# Designing a nanobody against ribosomal protein bS20

Our target is bacterial small ribosomal subunit protein bS20: MPNTRSAAKRVRSSQARRLYNRSIKSRVRTLVKKFEQAVQSGEKELAVERYRAAASALDKAAAKGVVHKNLAARKKSRMATKLASLA

Our starting nanobody, numbered sequentially along the chain, is: EVQLQASGGGLVQAGGSLRLSCAASRSLSSILLLGWYRQAPGKQRELVASIVDDGTTYYPDSVKGRFAISRDNAENTVYLQMNSLKPEDTAVYYCNTLTFRARSFWGQGTQVTVSS

Folding the sequences together gives this model.
């Protein structure tokens, strides 16, 4: 059985990963919100830039397993619909 | 500047299929989003399919499972495969591109008529 030092190390590693994942989700949420604000304001060039940033963050979060691939795909699809509304 | 040439419309019986094509005058690599829209008489134009440069697609529920958008970068062409067509799919269909510089370009429409 692992000693107390090994158990404490596993707890610290788990907490660090949880905080890391939360920071990634928070950044994704912020980037998506900024994209949506640019669309609502009709700022087409800014919306394209912010779409690319938000989509990239979603893909990275999915690749790291922080969010499920299906959630990332659905969110990108909804963002693409909003981007299409600027057409 | 992107010029778009849409084609492939026609008259088809309900349950039939059509494939629309939209040829672009420049490389699709410069285009962020491609979309197919339709407008029936007396109705607003509506998005029926879109594809982003990373392959992400969208379809509204009214056509999901029946329509498929695809792109062929070698031919600079976007396709809309329309299956199990219904009379309510009757409309003029338009393709649109949105570039990475947020410029939007429309093709001329192609008529799709689905008879019962």
């Amino acid at each position: 059985m692992p000693n107390t030092r090994s158990a404490a190390k596993r707890v610290r590693s788990s907490q660090a990963r949880r905080l890391y994942n939360r920071s990634i989700k928070s950044r994704v949420r912020t980037l998506v919100k900024k994209f949506e604000q640019a669309v609502q304001s009709g700022e087409k060039e800014l919306a394209v830039e912010r779409y690319r940033a938000a989509a990239s963050a979603l893909d990275k979060a999915a690749a790291k397993g922080v969010v499920h691939k299906n959630l990332a795909a659905r969110k990108k699809s909804r963002m693409a619909t909003k981007l299409a509304s600027l057409a | 500047e992107v010029q778009l040439q849409a084609s492939g419309g026609g008259l088809v019986q309900a349950g039939g299929s059509l494939r629309l094509s939209c040829a672009a005058s420049r490389s699709l690599s410069s285009i962020l989003l491609l979309g197919w829209y339709r407008q029936a008489p007396g109705k607003q134009r509506e998005l029926v399919a879109s594809i982003v440069d990373d392959g992400t697609t969208y379809y509204p529920d009214s056509v999901k499972g029946r329509f498929a958008i695809s792109r062929d970068n070698a031919e600079n062409t976007v396709y809309l495969q329309m299956n199990s067509l219904k009379p309510e799919d009757t409309a003029v269909y338009y393709c649109n591109t949105l570039t990475f510089r947020a410029r939007s370009f429309w093709g001329q429409g192609t008529q799709v008529t689905v008879s019962s």

All structures and binding effects here are computed rather than measured, and they may be mistaken.

## CDR3 and the edge of CDR2

We begin with F100D/R103K/S104L in the binder's CDR3. F100 rests against target R52, S104 meets target A87, and R103 has no lasting partner. Predicted affinity falls steeply from the starting design, which remains the current lead. No reliable pose emerges. Losing the aromatic ring may matter, but we cannot separate the three mutations.

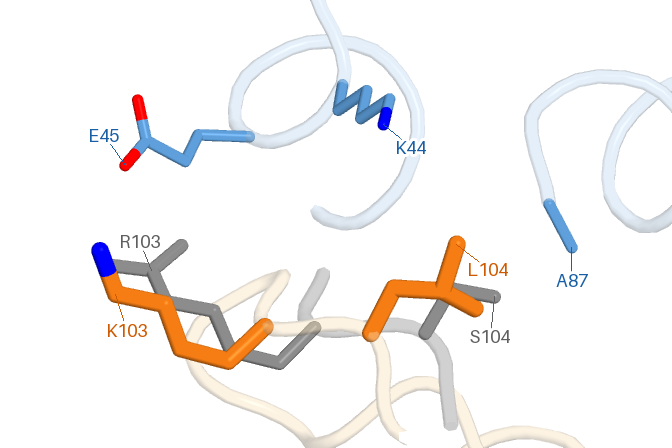
S104L and R103K near target K44, E45 and A87, with old side chains gray, new ones orange and target residues blue. The close-ups each come from a single predicted structure, whose polar contacts are dashed; a bond that most other predictions lack is treated as absent in the text.

Now take Y58L in CDR2, where the tyrosine leans on target T81. Against the current lead, binding is predicted to be about unchanged, so we keep tyrosine. Leucine touches both target A80 and T81, which suggests that the ring is dispensable here.

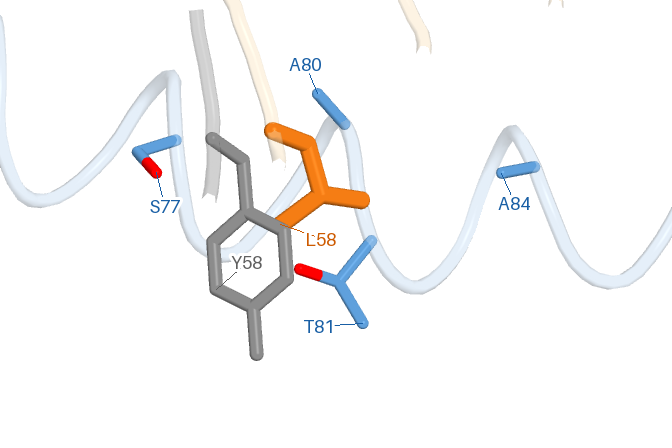
Y58L beside target S77, A80, T81 and A84.

The next trial, Y58D/R101P, replaces that same tyrosine and a CDR3 arginine that grazes target E45. The computed verdict is a large loss, with no dependable pose. Aspartate may be costly to shield from water, or proline may distort the loop.

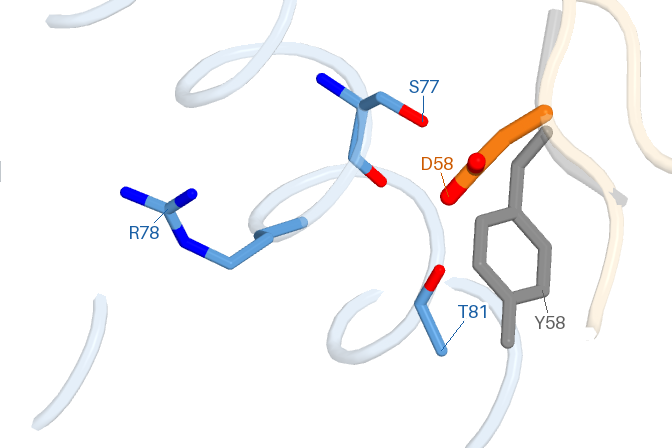
Y58D laid onto the earlier design's pose, near target S77, R78 and T81.

Consider T57Q/Y58L/A102D. The backbone of T57 hydrogen-bonds to target S77, Y58 meets target T81, and A102 lies against target K44 and E45. Predicted affinity declines. The binder adopts a different pose: Q57 has no steady partner, L58 meets target R22, and D102 makes a salt bridge to target R17 and a backbone hydrogen bond to target S13. Perhaps an acid beside target E45 disfavors the original arrangement.

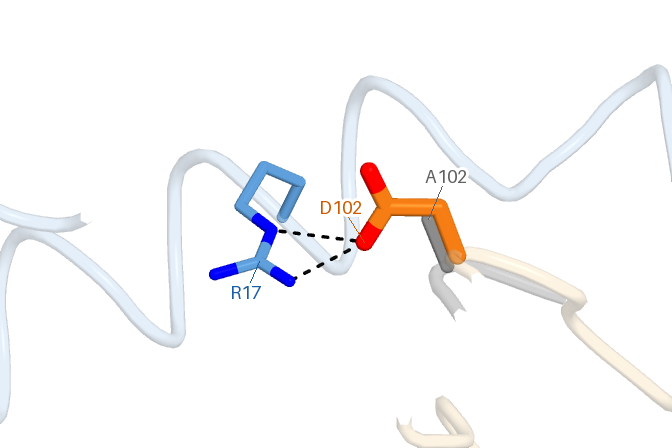
A102D and target R17, with the old binder laid onto the new pose.

## The hydrophobic patch around target Y51 and L83

We turn to L32G/L33M/D54R. In CDR1, L32 nestles against target V48, Y51 and L83, and L33 against target L83 and A84. In CDR2, D54 forms a salt bridge with target K76, close to the like charge of target D59. The trio is predicted to make a far poorer binder, and no convincing pose appears. Glycine removes a hydrophobic side chain and arginine reverses a charge, so there are several plausible causes.

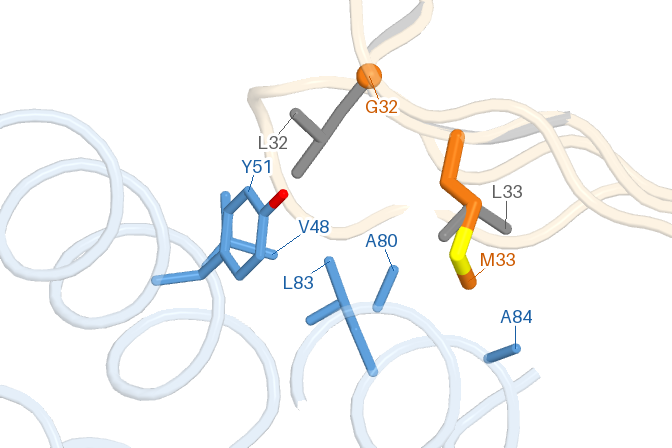
L32G and L33M laid onto the earlier design's pose, near target V48, Y51, L83 and A84.

What about V52R? This CDR2 valine touches target Y51. The predicted verdict is a heavy loss. The binder finds no clear pose, probably because a long, charged side chain fits badly where a small hydrophobic one meets the ring.

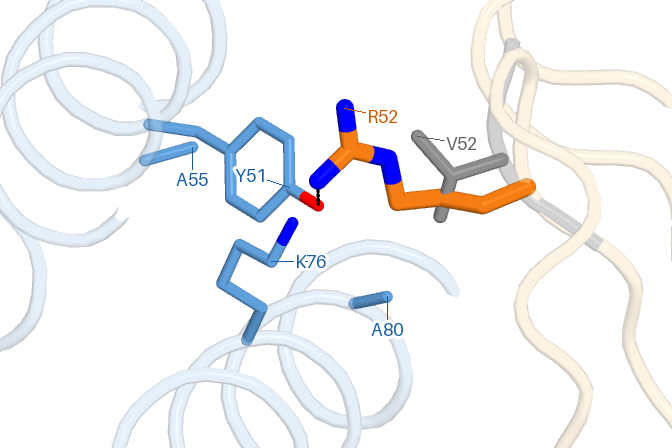
V52R among target Y51, A55, K76 and A80.

With L32H, we change only the leucine facing target V48, Y51 and L83. Predicted affinity drops sharply. Yet histidine keeps those neighbors and adds target R52, while binder D54 no longer sits close to target D59. The contacts alone don't explain the drop, but burying a polar ring in a greasy patch is a likely cost.

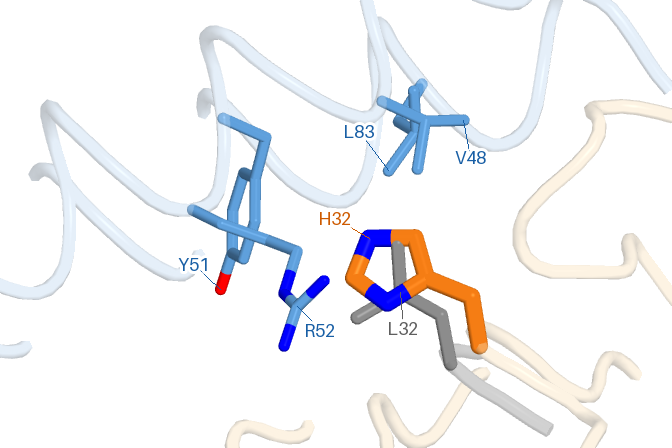
L32H with target V48, Y51, R52 and L83.

## Along the target helix from K76 to A84

Next comes S30I/Y58N. S30 in CDR1 has no regular partner, and Y58 rests on target T81. The pair is predicted to make a better binder, and it becomes the current lead. N58 hydrogen-bonds to target T81, while I30 still has no steady contact. Elsewhere, L98 gains target V48, T56 loses its packing against target K76, and T57 loses its bond to target S77. An amide pairing with a hydroxyl is an attractive explanation, though neither mutation is tested alone.

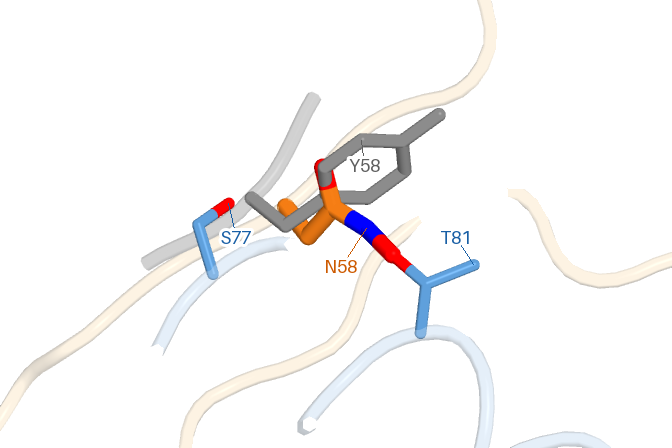
Y58N beside target S77 and T81.

From there, N58K replaces the asparagine bonded to target T81. The computed verdict is a large loss. Lysine only brushes target S77 and T81. Both charged residues tried here appear in much poorer designs, so this spot seems to prefer neutral side chains.

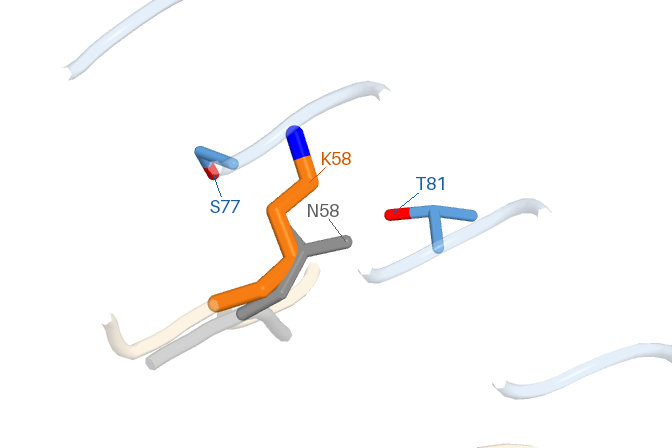
N58K beside target S77 and T81.

Now try T56F, at a threonine lying against target S77. Predicted affinity hardly moves, and the current lead stands. The ring reaches target K76 as well as S77, and N58 picks up target A80, but L98 lets go of target V48. These changes may simply cancel.

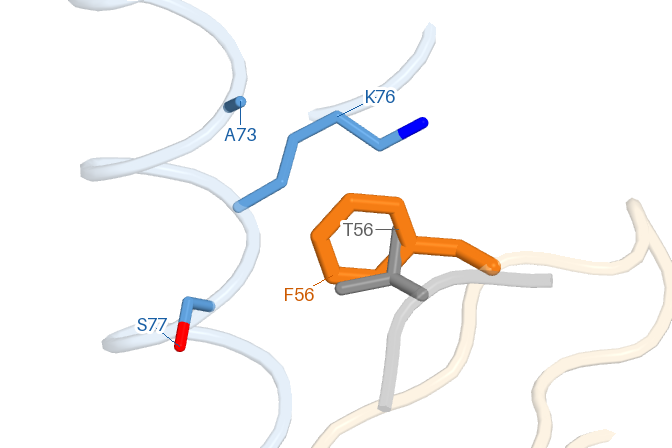
T56F near target A73, K76 and S77.

V52I/T56A changes both the valine on target Y51 and the threonine on target S77. Against the current lead, we get a much poorer predicted binder. I52 touches target A80 instead of Y51, and A56 has no stable contact, although T57 regains its backbone bond to target S77. Lost packing at either position could be responsible.

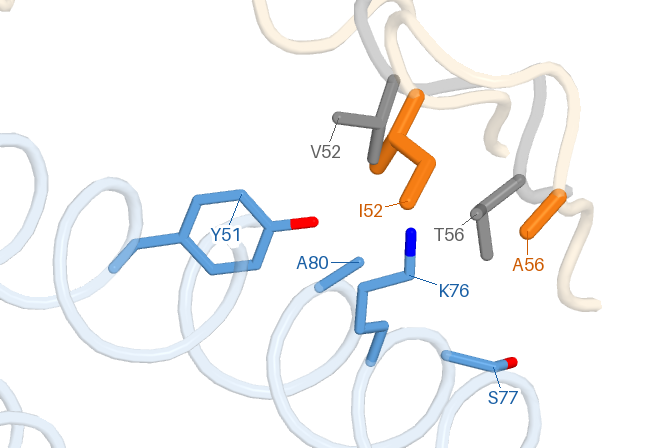
V52I/T56A with target Y51, K76, S77 and A80.

Our next trial is L32I/L33Y/A102P. L32 contacts target V48, Y51 and L83; L33 contacts target A80, L83 and A84; and A102 contacts target K44, E45 and V48. The predicted verdict is a severe loss, without a trustworthy pose. Altered branching, a bulky ring or a stiffened loop could each spoil the fit.

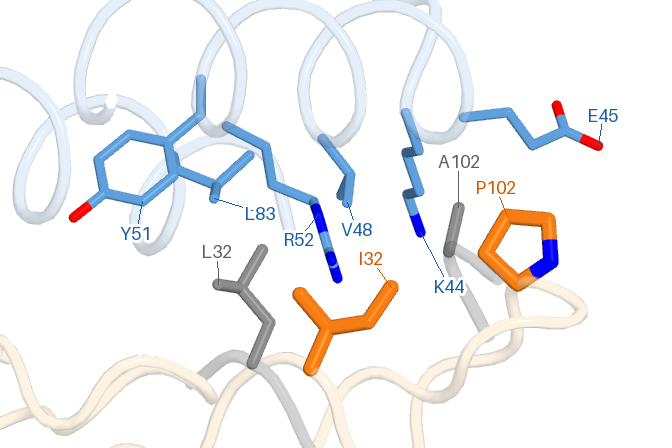
L32I and A102P near target K44, E45, V48, Y51 and L83.

In D54W/N58L, we replace the salt-bridge partner of target K76 and the hydrogen-bond partner of target T81. Predicted affinity declines. W54 finds no lasting contact, while L58 sits against target A80 and T81. V52 gains target A80, but framework residues L47 and W106 lose target A84 and A87, respectively. The added packing apparently fails to repay what is lost.

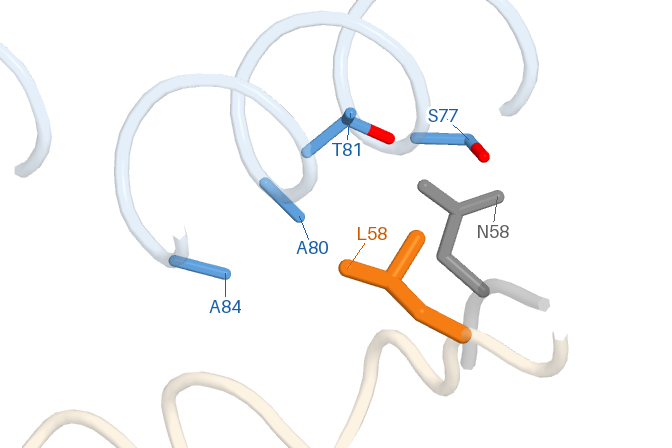
N58L near target S77, A80, T81 and A84.

We return to the valine on target Y51 with V52L. This mutation is predicted to give a better binder, and we carry it forward. Leucine keeps target Y51 and also reaches K76 and A80. Compare valine, isoleucine and arginine: the site seems to favor a hydrophobic side chain that branches farther from the backbone.

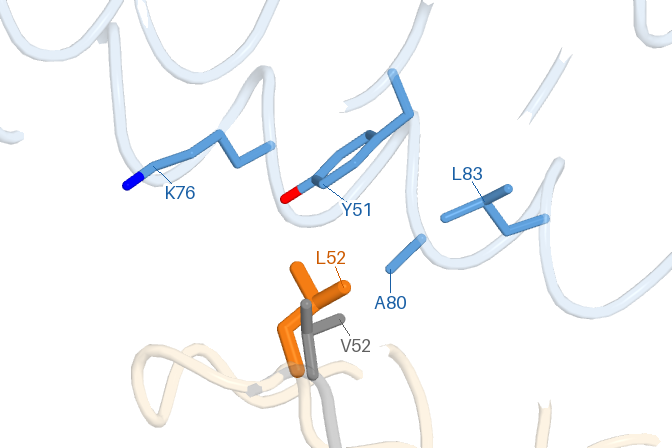
V52L among target Y51, K76, A80 and L83.

## The loops across both target helices

Now consider L52V/F100D. Binder L52 touches target Y51, K76 and A80, while F100 lies on target R52. The computed verdict is a loss. Valine keeps only target Y51, and A102 loses target V48, even as D100 and binder D53 both form salt bridges to target R52. Undoing the leucine probably contributes, and the new charge pairs do not rescue the design.

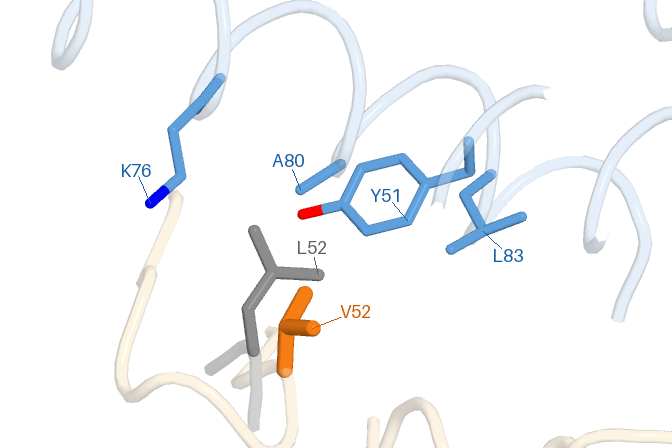
L52V among target Y51, K76, A80 and L83.

L33I swaps the leucine on target L83 and A84 for its isomer. Predicted affinity falls far below the current lead. Isoleucine touches target A80 and A84 but misses L83. Since both side chains are hydrophobic, shape is the likely reason.

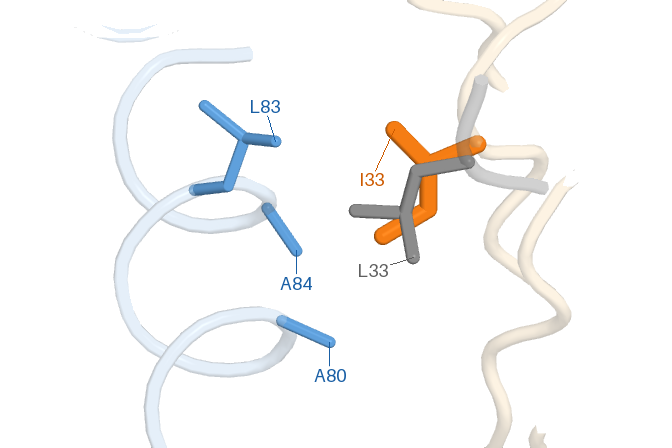
L33I beside target A80, L83 and A84.

I31F/T56F/T99D involves all three CDRs. I31 has no steady partner, T56 meets target S77, and T99 skims target V48. The combination is predicted to bind better, and it becomes the current lead. F56 lies across target K76 and S77, while F31 and D99 add no contacts. N58 gains target A80 and a hydrogen bond to the backbone of target S77, R101 forms a salt bridge with target E45, and L52 loses target A80. Recall that T56F alone is neutral in an earlier lead, so the benefit may be indirect or depend on the combination.

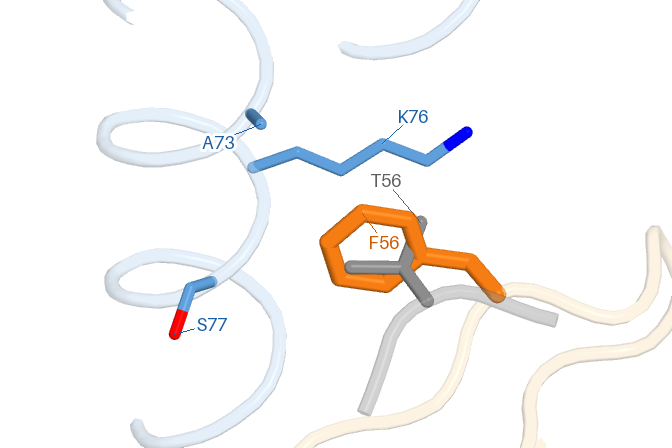
T56F alongside target A73, K76 and S77.

With F100I, we replace the ring resting on target R52. The predicted verdict is a loss, so phenylalanine stays. Isoleucine only grazes target V48 and R52, and the bridge from R101 to target E45 disappears. A flat ring probably suits the arginine better and may help position the loop.

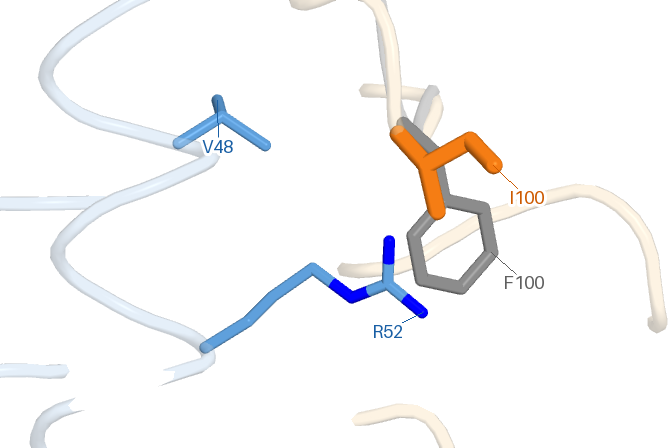
F100I near target V48 and R52.

## The interface as a whole

Our best design carries S30I/I31F/V52L/T56F/Y58N/T99D and is predicted to bind far better than the start, with a confidently modelled interface.

Here is its sequence: EVQLQASGGGLVQAGGSLRLSCAASRSLSIFLLLGWYRQAPGKQRELVASILDDGFTNYPDSVKGRFAISRDNAENTVYLQMNSLKPEDTAVYYCNTLDFRARSFWGQGTQVTVSS

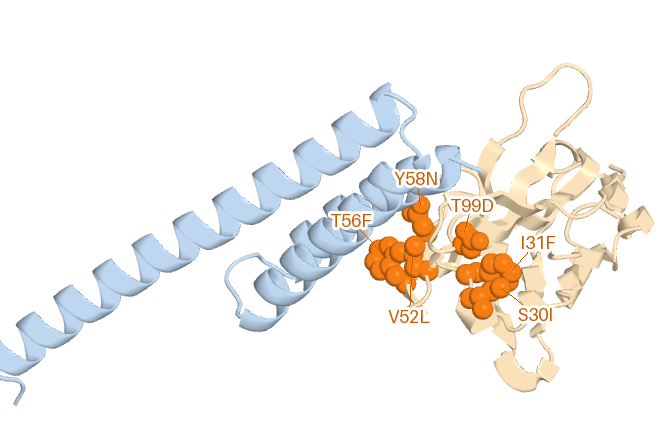
The final complex, with the target pale blue, the binder pale orange and side chains that differ from the start as orange spheres.

So what does this target want? The predictions favor closely fitted hydrophobic side chains on its V48, Y51, L83 and A84, supplied by leucines at binder positions 32, 33 and 52. Around them, binder Y37, L47, L98, S104 and W106 engage target L83, A84 and A87.

Along the target's K76 to T81 stretch, the favored design keeps an acid at binder position 54 and a neutral hydrogen-bonding residue at 58, while either threonine or phenylalanine serves at 56. In CDR3, it places aromatic F100 on target R52, basic R101 by target E45, and small A102 against target K44 and V48.

The predictions argue against polar replacements for the three leucines, charge at position 58 and removing the ring at 100. They also give us reason to be wary of conservative swaps: at position 33, even isoleucine is a poor substitute for leucine.